Side-chain changes in a minibinder against a DinB-like protein

The target was a DinB-like domain-containing protein from Gemmataceae, possibly just one domain of the full protein. Its site was a largely nonpolar helical surface bordered by loops, and the binder was an 83-residue helical miniprotein.

Target sequence: MTPPKHPAGEHQPNPNPTPESRAACVAQLESLADQLVAAVAGLDADQLGTKYVNWTIRQIIAHLADSHANAFIRFKWALTEDHPTIKAYKQWEWSQLPDGDLDPSLSIPLIAALHARWAYLVKQLRPKDFAKTFLHPEGGKVYTLDSALEMYAWHGRHHTAQITWIRQNRGW

Starting binder: MERKLPPAALVFVKFYIKYYFAQRGESLDPEDVELVYDLVEEELESPEFKRKMSEAGGDELSVVQEMLDKVAAEVLRRKRRRR

A model of the two together, with the target as the first chain:
């Protein structure tokens, strides 16, 4: 079966963020590690090596750790600089490094700890801070901290859905 | 009781053990988490762990993972006996 491009649907930008919608995004970040534990529960080493198109389950989880570490740093740049250009990273090349296919026993706890710290930061921000921006050099895309928060909450759902799609497709 | 480990380390330990349990068909409840923390803090003070860390020579992560696996296995064993 061909895996869908968007197993959790496309990201839908929210033009009118509220304190409630921000809290919902923060809750999604805080829950991601538990969702990943559930998504891979009982899978053996061979099953964790199953690909969603190009990445194994292990690589998907390692990518989440890498991507969201970058996201946290980007938040801090936007909060401390005026409209900074962030550094893009080569996510495929990162996934091919020796740690890109590690057992989830290291990646999941890293995501949990990172997200605890990231959520703490976001909860302390004033409403005006969410309008701060950064520029992604690929395509010249501008993110507010609101749009970035929403995108990364979706990003967690997106990659979790890739794993659950594999389980459903395989009958696991 | 005051925890010796900083909060980020506690989160890391908890999710390491949650994953260990999940791969073995079990969930980690709040009582198990506190026992994990007690046992990890005991291991950190043990002469054996300190010796292994001092001798690790760049393998410190392996020494820590071995200790976490030992703690996880013990807590899981106790959990299953309570049933």

The binder's first helix lay across target residues 33 to 43 and 103 to 113, while Leu61 and Gln65 of its fourth helix met target Leu106. All structures and effects described here were computed, and none was confirmed by experiment. Each design was compared with the parent sequence, meaning the best one found up to that point.

The first design put isoleucine in place of binder Val11, which rested against target Ala112 and Ala113. Its predicted grip was no tighter or looser than before, and the mutation was set aside. Isoleucine met the same alanines, so its extra carbon apparently fitted without adding much. Elsewhere, binder Tyr19 stopped packing against target Asp103.

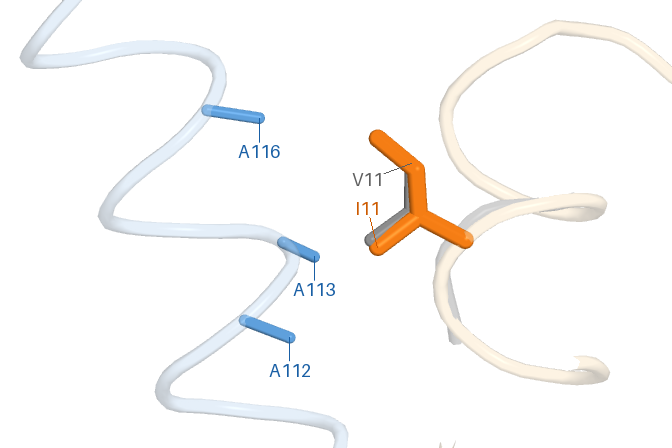
Isoleucine in place of Val11 near target Ala112, Ala113 and Ala116, with the old side chain gray, the new one orange and target residues blue. Throughout, dashed lines are the polar contacts of just the one model drawn; the discussion ignores those that don't recur across predictions.

The next design had arginine in place of Glu42, a second-helix binder residue with no lasting target contact. The prediction was that this left binding unchanged, so the parent stood. Arginine also stayed clear of the target, which probably explained why reversing the charge mattered so little.

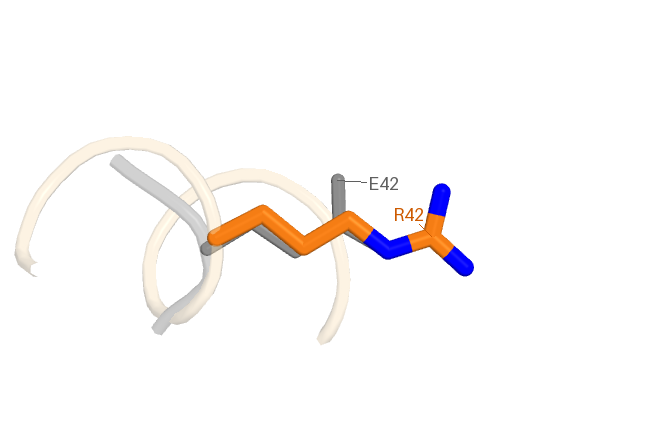
Arginine in place of Glu42, with no target residue close enough to draw.

Glutamine was then tried in place of binder Ala8, which only grazed target Ala113 from the first helix. Versus the parent, this variant was predicted to be the stronger binder, and it became the new parent sequence. Glutamine likewise only brushed Ala113, while binder Tyr19 lost both its hydrogen bond and its packing with target Asp103. These contacts did not explain the gain.

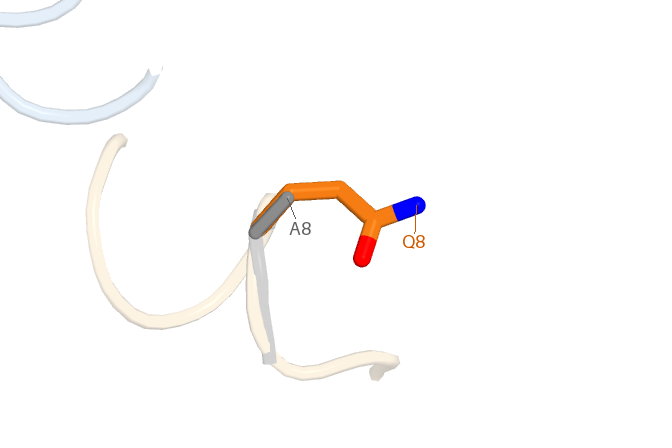
Glutamine in place of Ala8, with no target residue close enough to draw.

Arginine in place of binder Glu42, still away from the interface, was tested again with Gln8 present. In modelled binding the variant was unchanged, and it was not kept. Once more, arginine found no steady partner on the target.

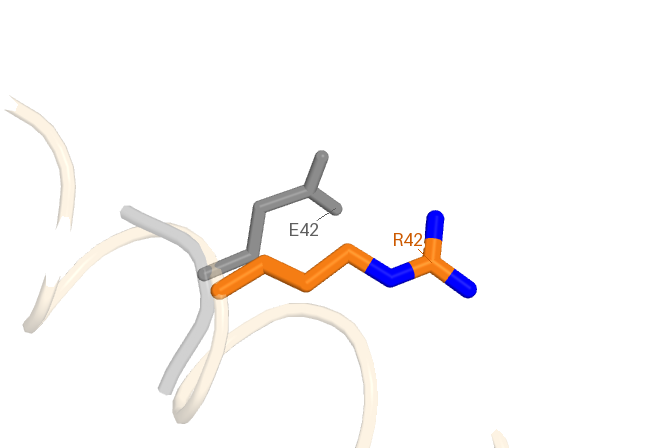
Arginine in place of Glu42 in the Gln8 background, with no target residue within drawing range.

Another design placed phenylalanine at binder Gln23, which hydrogen-bonded to the backbone of target Gly42 and Leu43. Predicted binding after this mutation was far weaker, and it was dropped. The binder could not be placed reliably on the target. A likely reason was that a bulky nonpolar ring could not replace the amide's bonds to that loop.

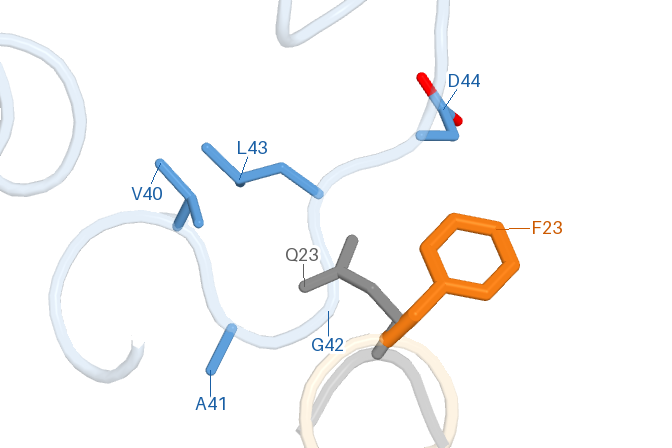
Phenylalanine in place of Gln23, beside target Val40, Ala41, Gly42, Leu43 and Asp44.

Aspartate went in place of Glu48, which sat in the binder's third helix without a regular target contact. The computed grip was about as tight as before, so glutamate stayed. Aspartate kept the charge and was also out of contact, presumably leaving the interface undisturbed.

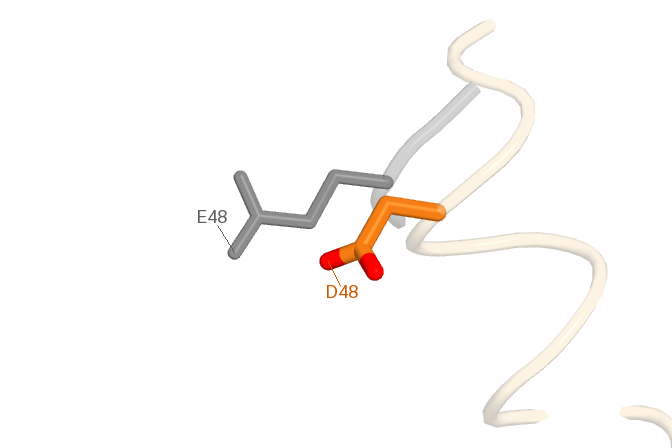
Aspartate in place of Glu48, with no target residue nearby to show.

Next came lysine in place of binder Ala22, which sat against target Ala41 and formed a backbone-to-backbone hydrogen bond with target Gly42. This was expected to weaken binding greatly, and it was discarded. No dependable bound arrangement emerged. Where two backbones came so close, there was probably too little room for a long, charged side chain.

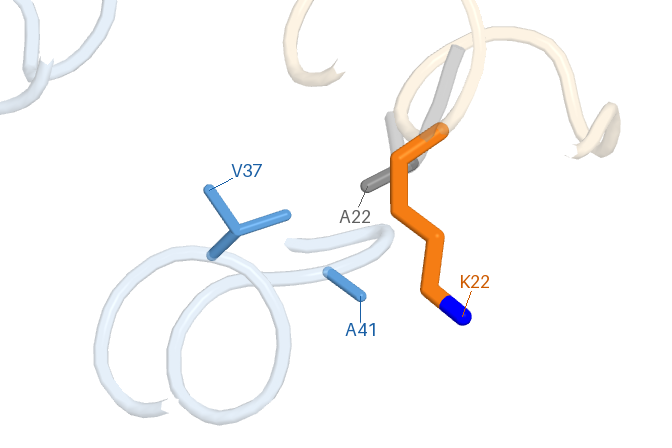
Lysine in place of Ala22, near target Val37 and Ala41.

Asparagine was tried in place of binder Tyr19, whose ring lay among target Val40, Pro104, Ser105 and Ile108. Against the parent, the variant was predicted to be a much weaker binder and was rejected. Its position on the target was uncertain. A short polar side chain plausibly left this mostly nonpolar pocket unfilled.

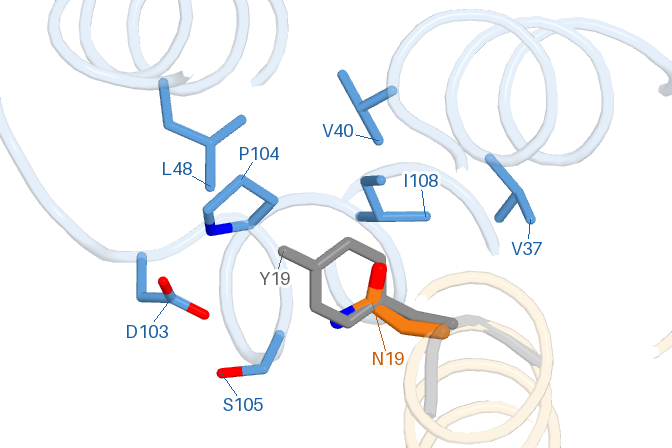
Asparagine in place of Tyr19, overlaid on the parent pose among target Val40, Pro104, Ser105 and Ile108.

The following design put phenylalanine in place of the same Tyr19, removing only the hydroxyl from the ring in that pocket. Its modelled binding was severely impaired, and tyrosine was retained. Phenylalanine still touched target Val40, Pro104, Ser105 and Ile108, so the contacts did not account for the loss. The hydroxyl seemed to matter, although the parent already lacked its hydrogen bond to target Asp103.

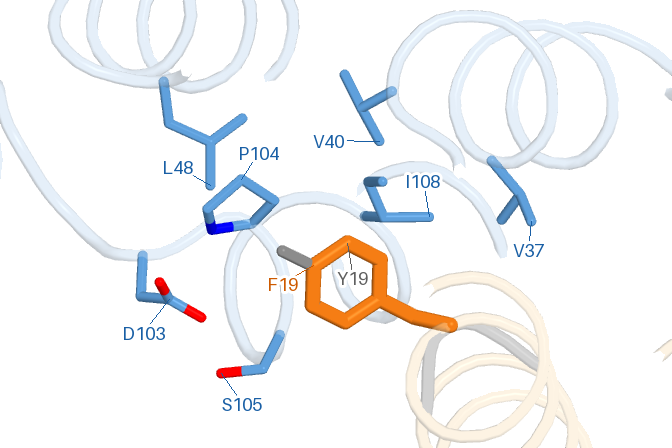
Phenylalanine in place of Tyr19, with target Val40, Asp103, Pro104, Ser105 and Ile108.

Glutamine was then put in place of Glu60, a fourth-helix binder residue that made no sustained contact with the target. Computed binding afterwards was stronger, and this design became the parent. Gln60 stayed off the target too, but binder Phe12 gained a contact with target Leu110 that did not persist in later parents. Removing a negative charge may have helped indirectly.

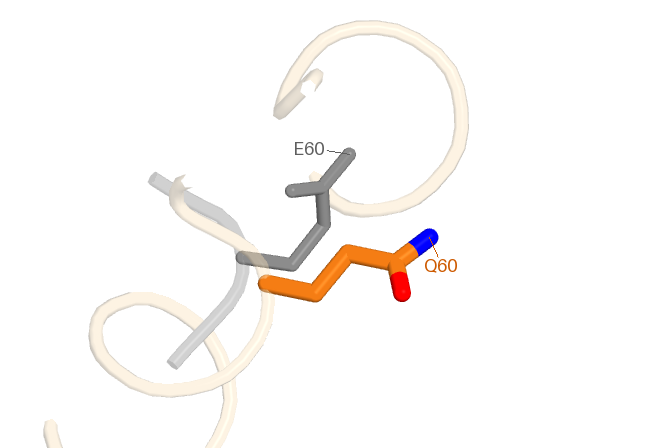
Glutamine in place of Glu60, with no target residue close enough to draw.

Methionine went in place of binder Leu10, which belonged to the first helix but did not engage the target. The predicted grip was much the same, and the mutation was not adopted. Methionine made no steady contact either, and was probably just a comparable nonpolar filler.

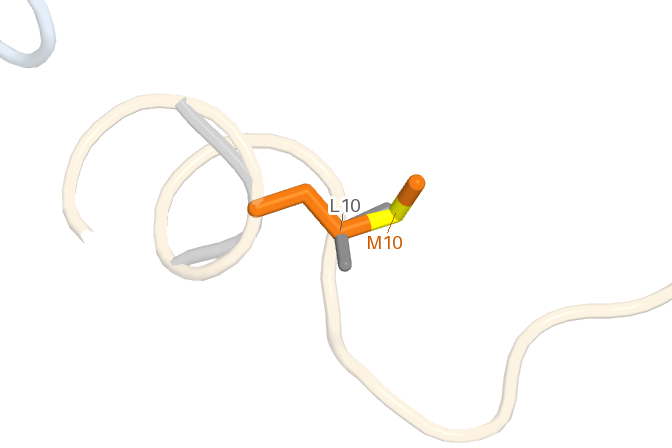
Methionine in place of Leu10, with no target residue within drawing range.

One design combined isoleucine in place of binder Val11, next to target Ala112 and Ala113, with proline in place of binder Leu28, a loop residue clear of the target. The pair was predicted to strengthen binding, and both mutations were carried forward. Ile11 met the same alanines and Pro28 remained out of contact. Since isoleucine alone had made little difference earlier, proline was the likelier contributor, perhaps by stiffening the loop after the first helix.

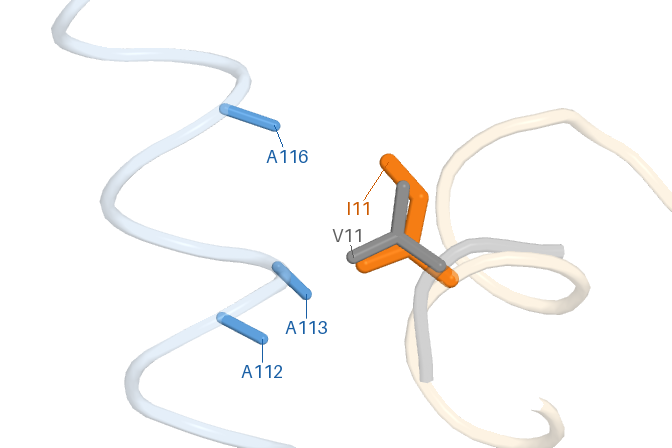
Isoleucine in place of Val11 in the paired design, near target Ala112, Ala113 and Ala116.

Leucine in place of binder Phe15 was then paired with methionine in place of binder Tyr16. Phe15 had spanned target Ala33, Asp34, Pro109 and Ala112, and Tyr16 had leaned on target Ser105 and Pro109. Versus the parent, this was predicted to be a far weaker binder, and it was abandoned. The modelling did not settle on a bound position. Losing both broad rings probably stripped the middle of the interface, though neither mutation could be blamed individually.

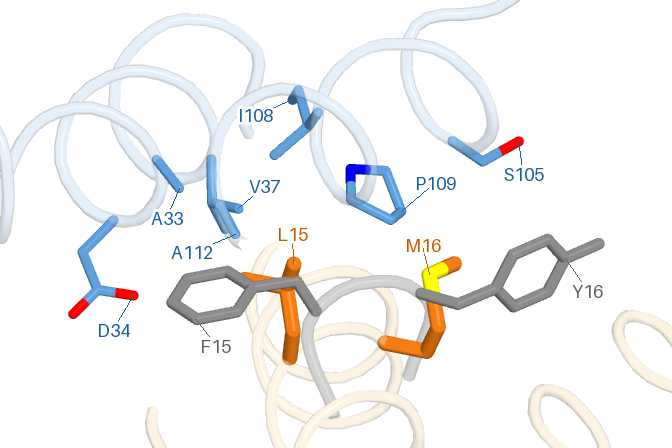
Leucine in place of Phe15 and methionine in place of Tyr16, near target Ala33, Asp34, Ser105, Pro109 and Ala112.

Valine was restored in place of binder Ile11, which lay against target Ala112 and Ala113. Predicted binding was essentially unchanged, so the parent kept isoleucine. Valine covered the same alanines. Because this design retained Pro28, it supported proline as the source of the earlier gain.

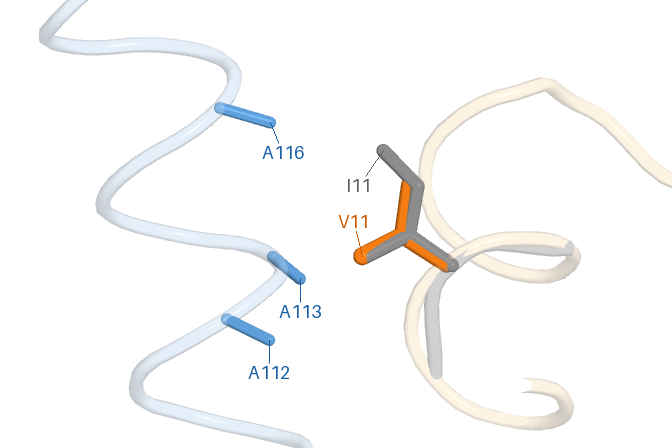
Valine in place of Ile11, near target Ala112, Ala113 and Ala116.

Methionine was tried in place of binder Tyr19, still seated among target Val40, Pro104, Ser105 and Ile108. Modelled binding after the mutation was much weaker, and it was not kept. Methionine preserved those contacts and even reached target Val37. Taken with asparagine and phenylalanine, this suggested that the pocket favored tyrosine's particular combination of ring and polar tip.

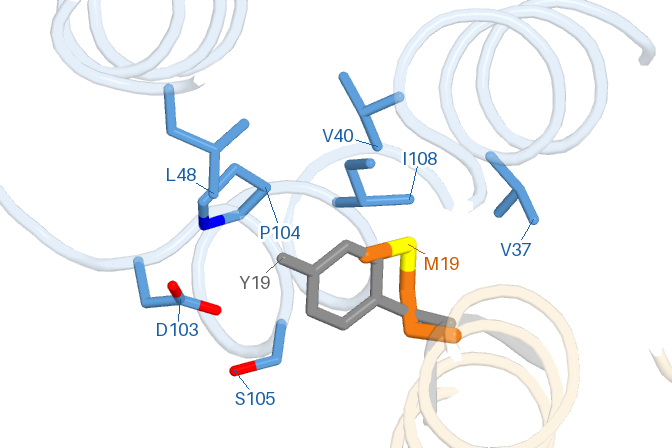
Methionine in place of Tyr19, among target Val37, Val40, Pro104, Ser105 and Ile108.

Another design had lysine in place of binder Phe15 and methionine in place of binder Gln23. Phe15 had covered target Ala33, Asp34, Pro109 and Ala112, while Gln23 by then touched target Ala41 as well as bonding to the Gly42 and Leu43 backbone. The predicted grip was far looser, and both mutations were dropped. No trustworthy complex was obtained. Either a charge on a mostly nonpolar patch or the loss of the amide's hydrogen bonds could have been responsible.

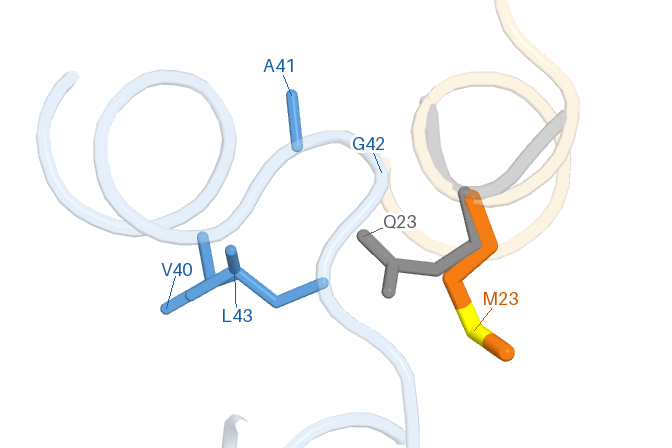
Methionine in place of Gln23, overlaid on the parent pose beside target Val40, Ala41, Gly42 and Leu43.

Leucine was put in place of binder Phe12, which rested on target Pro109. This was expected to leave binding about the same, and the parent stood. Leucine kept the Pro109 contact and added target Ala113, while binder Tyr16 slipped off Pro109. A smaller nonpolar side chain apparently sufficed here.

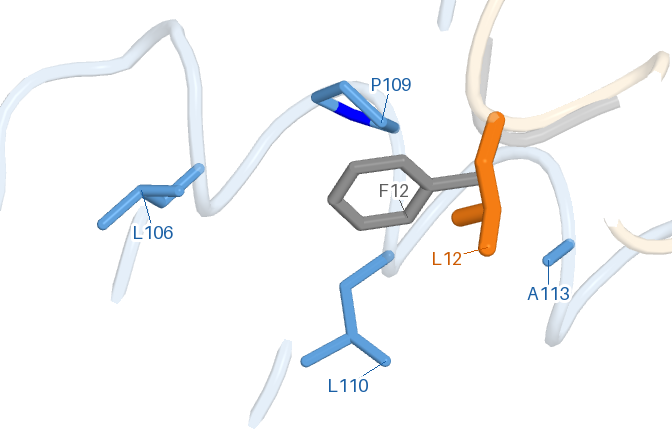
Leucine in place of Phe12, near target Leu106, Pro109, Leu110 and Ala113.

The best design overall carried glutamine in place of Ala8, isoleucine in place of Val11, proline in place of Leu28 and glutamine in place of Glu60. It was predicted to bind far better than the starting design, with a confidently modelled interface.

Final binder: MERKLPPQALIFVKFYIKYYFAQRGESPDPEDVELVYDLVEEELESPEFKRKMSEAGGDQLSVVQEMLDKVAAEVLRRKRRRR

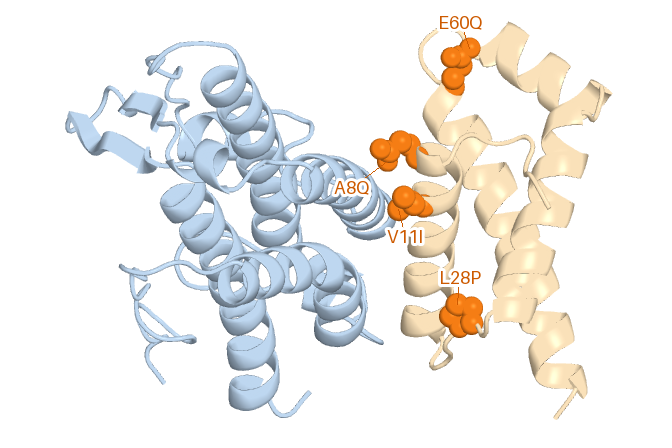
The whole final complex, with the target pale blue, the binder pale orange and side chains that differ from the start as orange spheres.

The predictions favored keeping the first helix's contact face largely intact. That meant tyrosine at binder position 19 against target Val40, Pro104, Ser105 and Ile108, small alanine at 22 beside target Ala41, and glutamine at 23 bonding to the target's loop backbone. The aromatic pair at 15 and 16 also appeared worth keeping, though neither was changed alone. Binder position 11 accepted valine or isoleucine, and position 12 phenylalanine or leucine. The salt bridge from binder Lys18 to target Asp34, and the contacts of binder Leu61 and Gln65 with target Leu106, persisted but were never tested.

The predicted gains came at the edge of the interface or away from it, with Gln8, Gln60 and probably Pro28. The changes the predictions argued against were replacing Tyr19, even with phenylalanine, putting a long charged side chain at 22, trading the amide at 23 for a nonpolar group, and removing the rings at 15 and 16 together.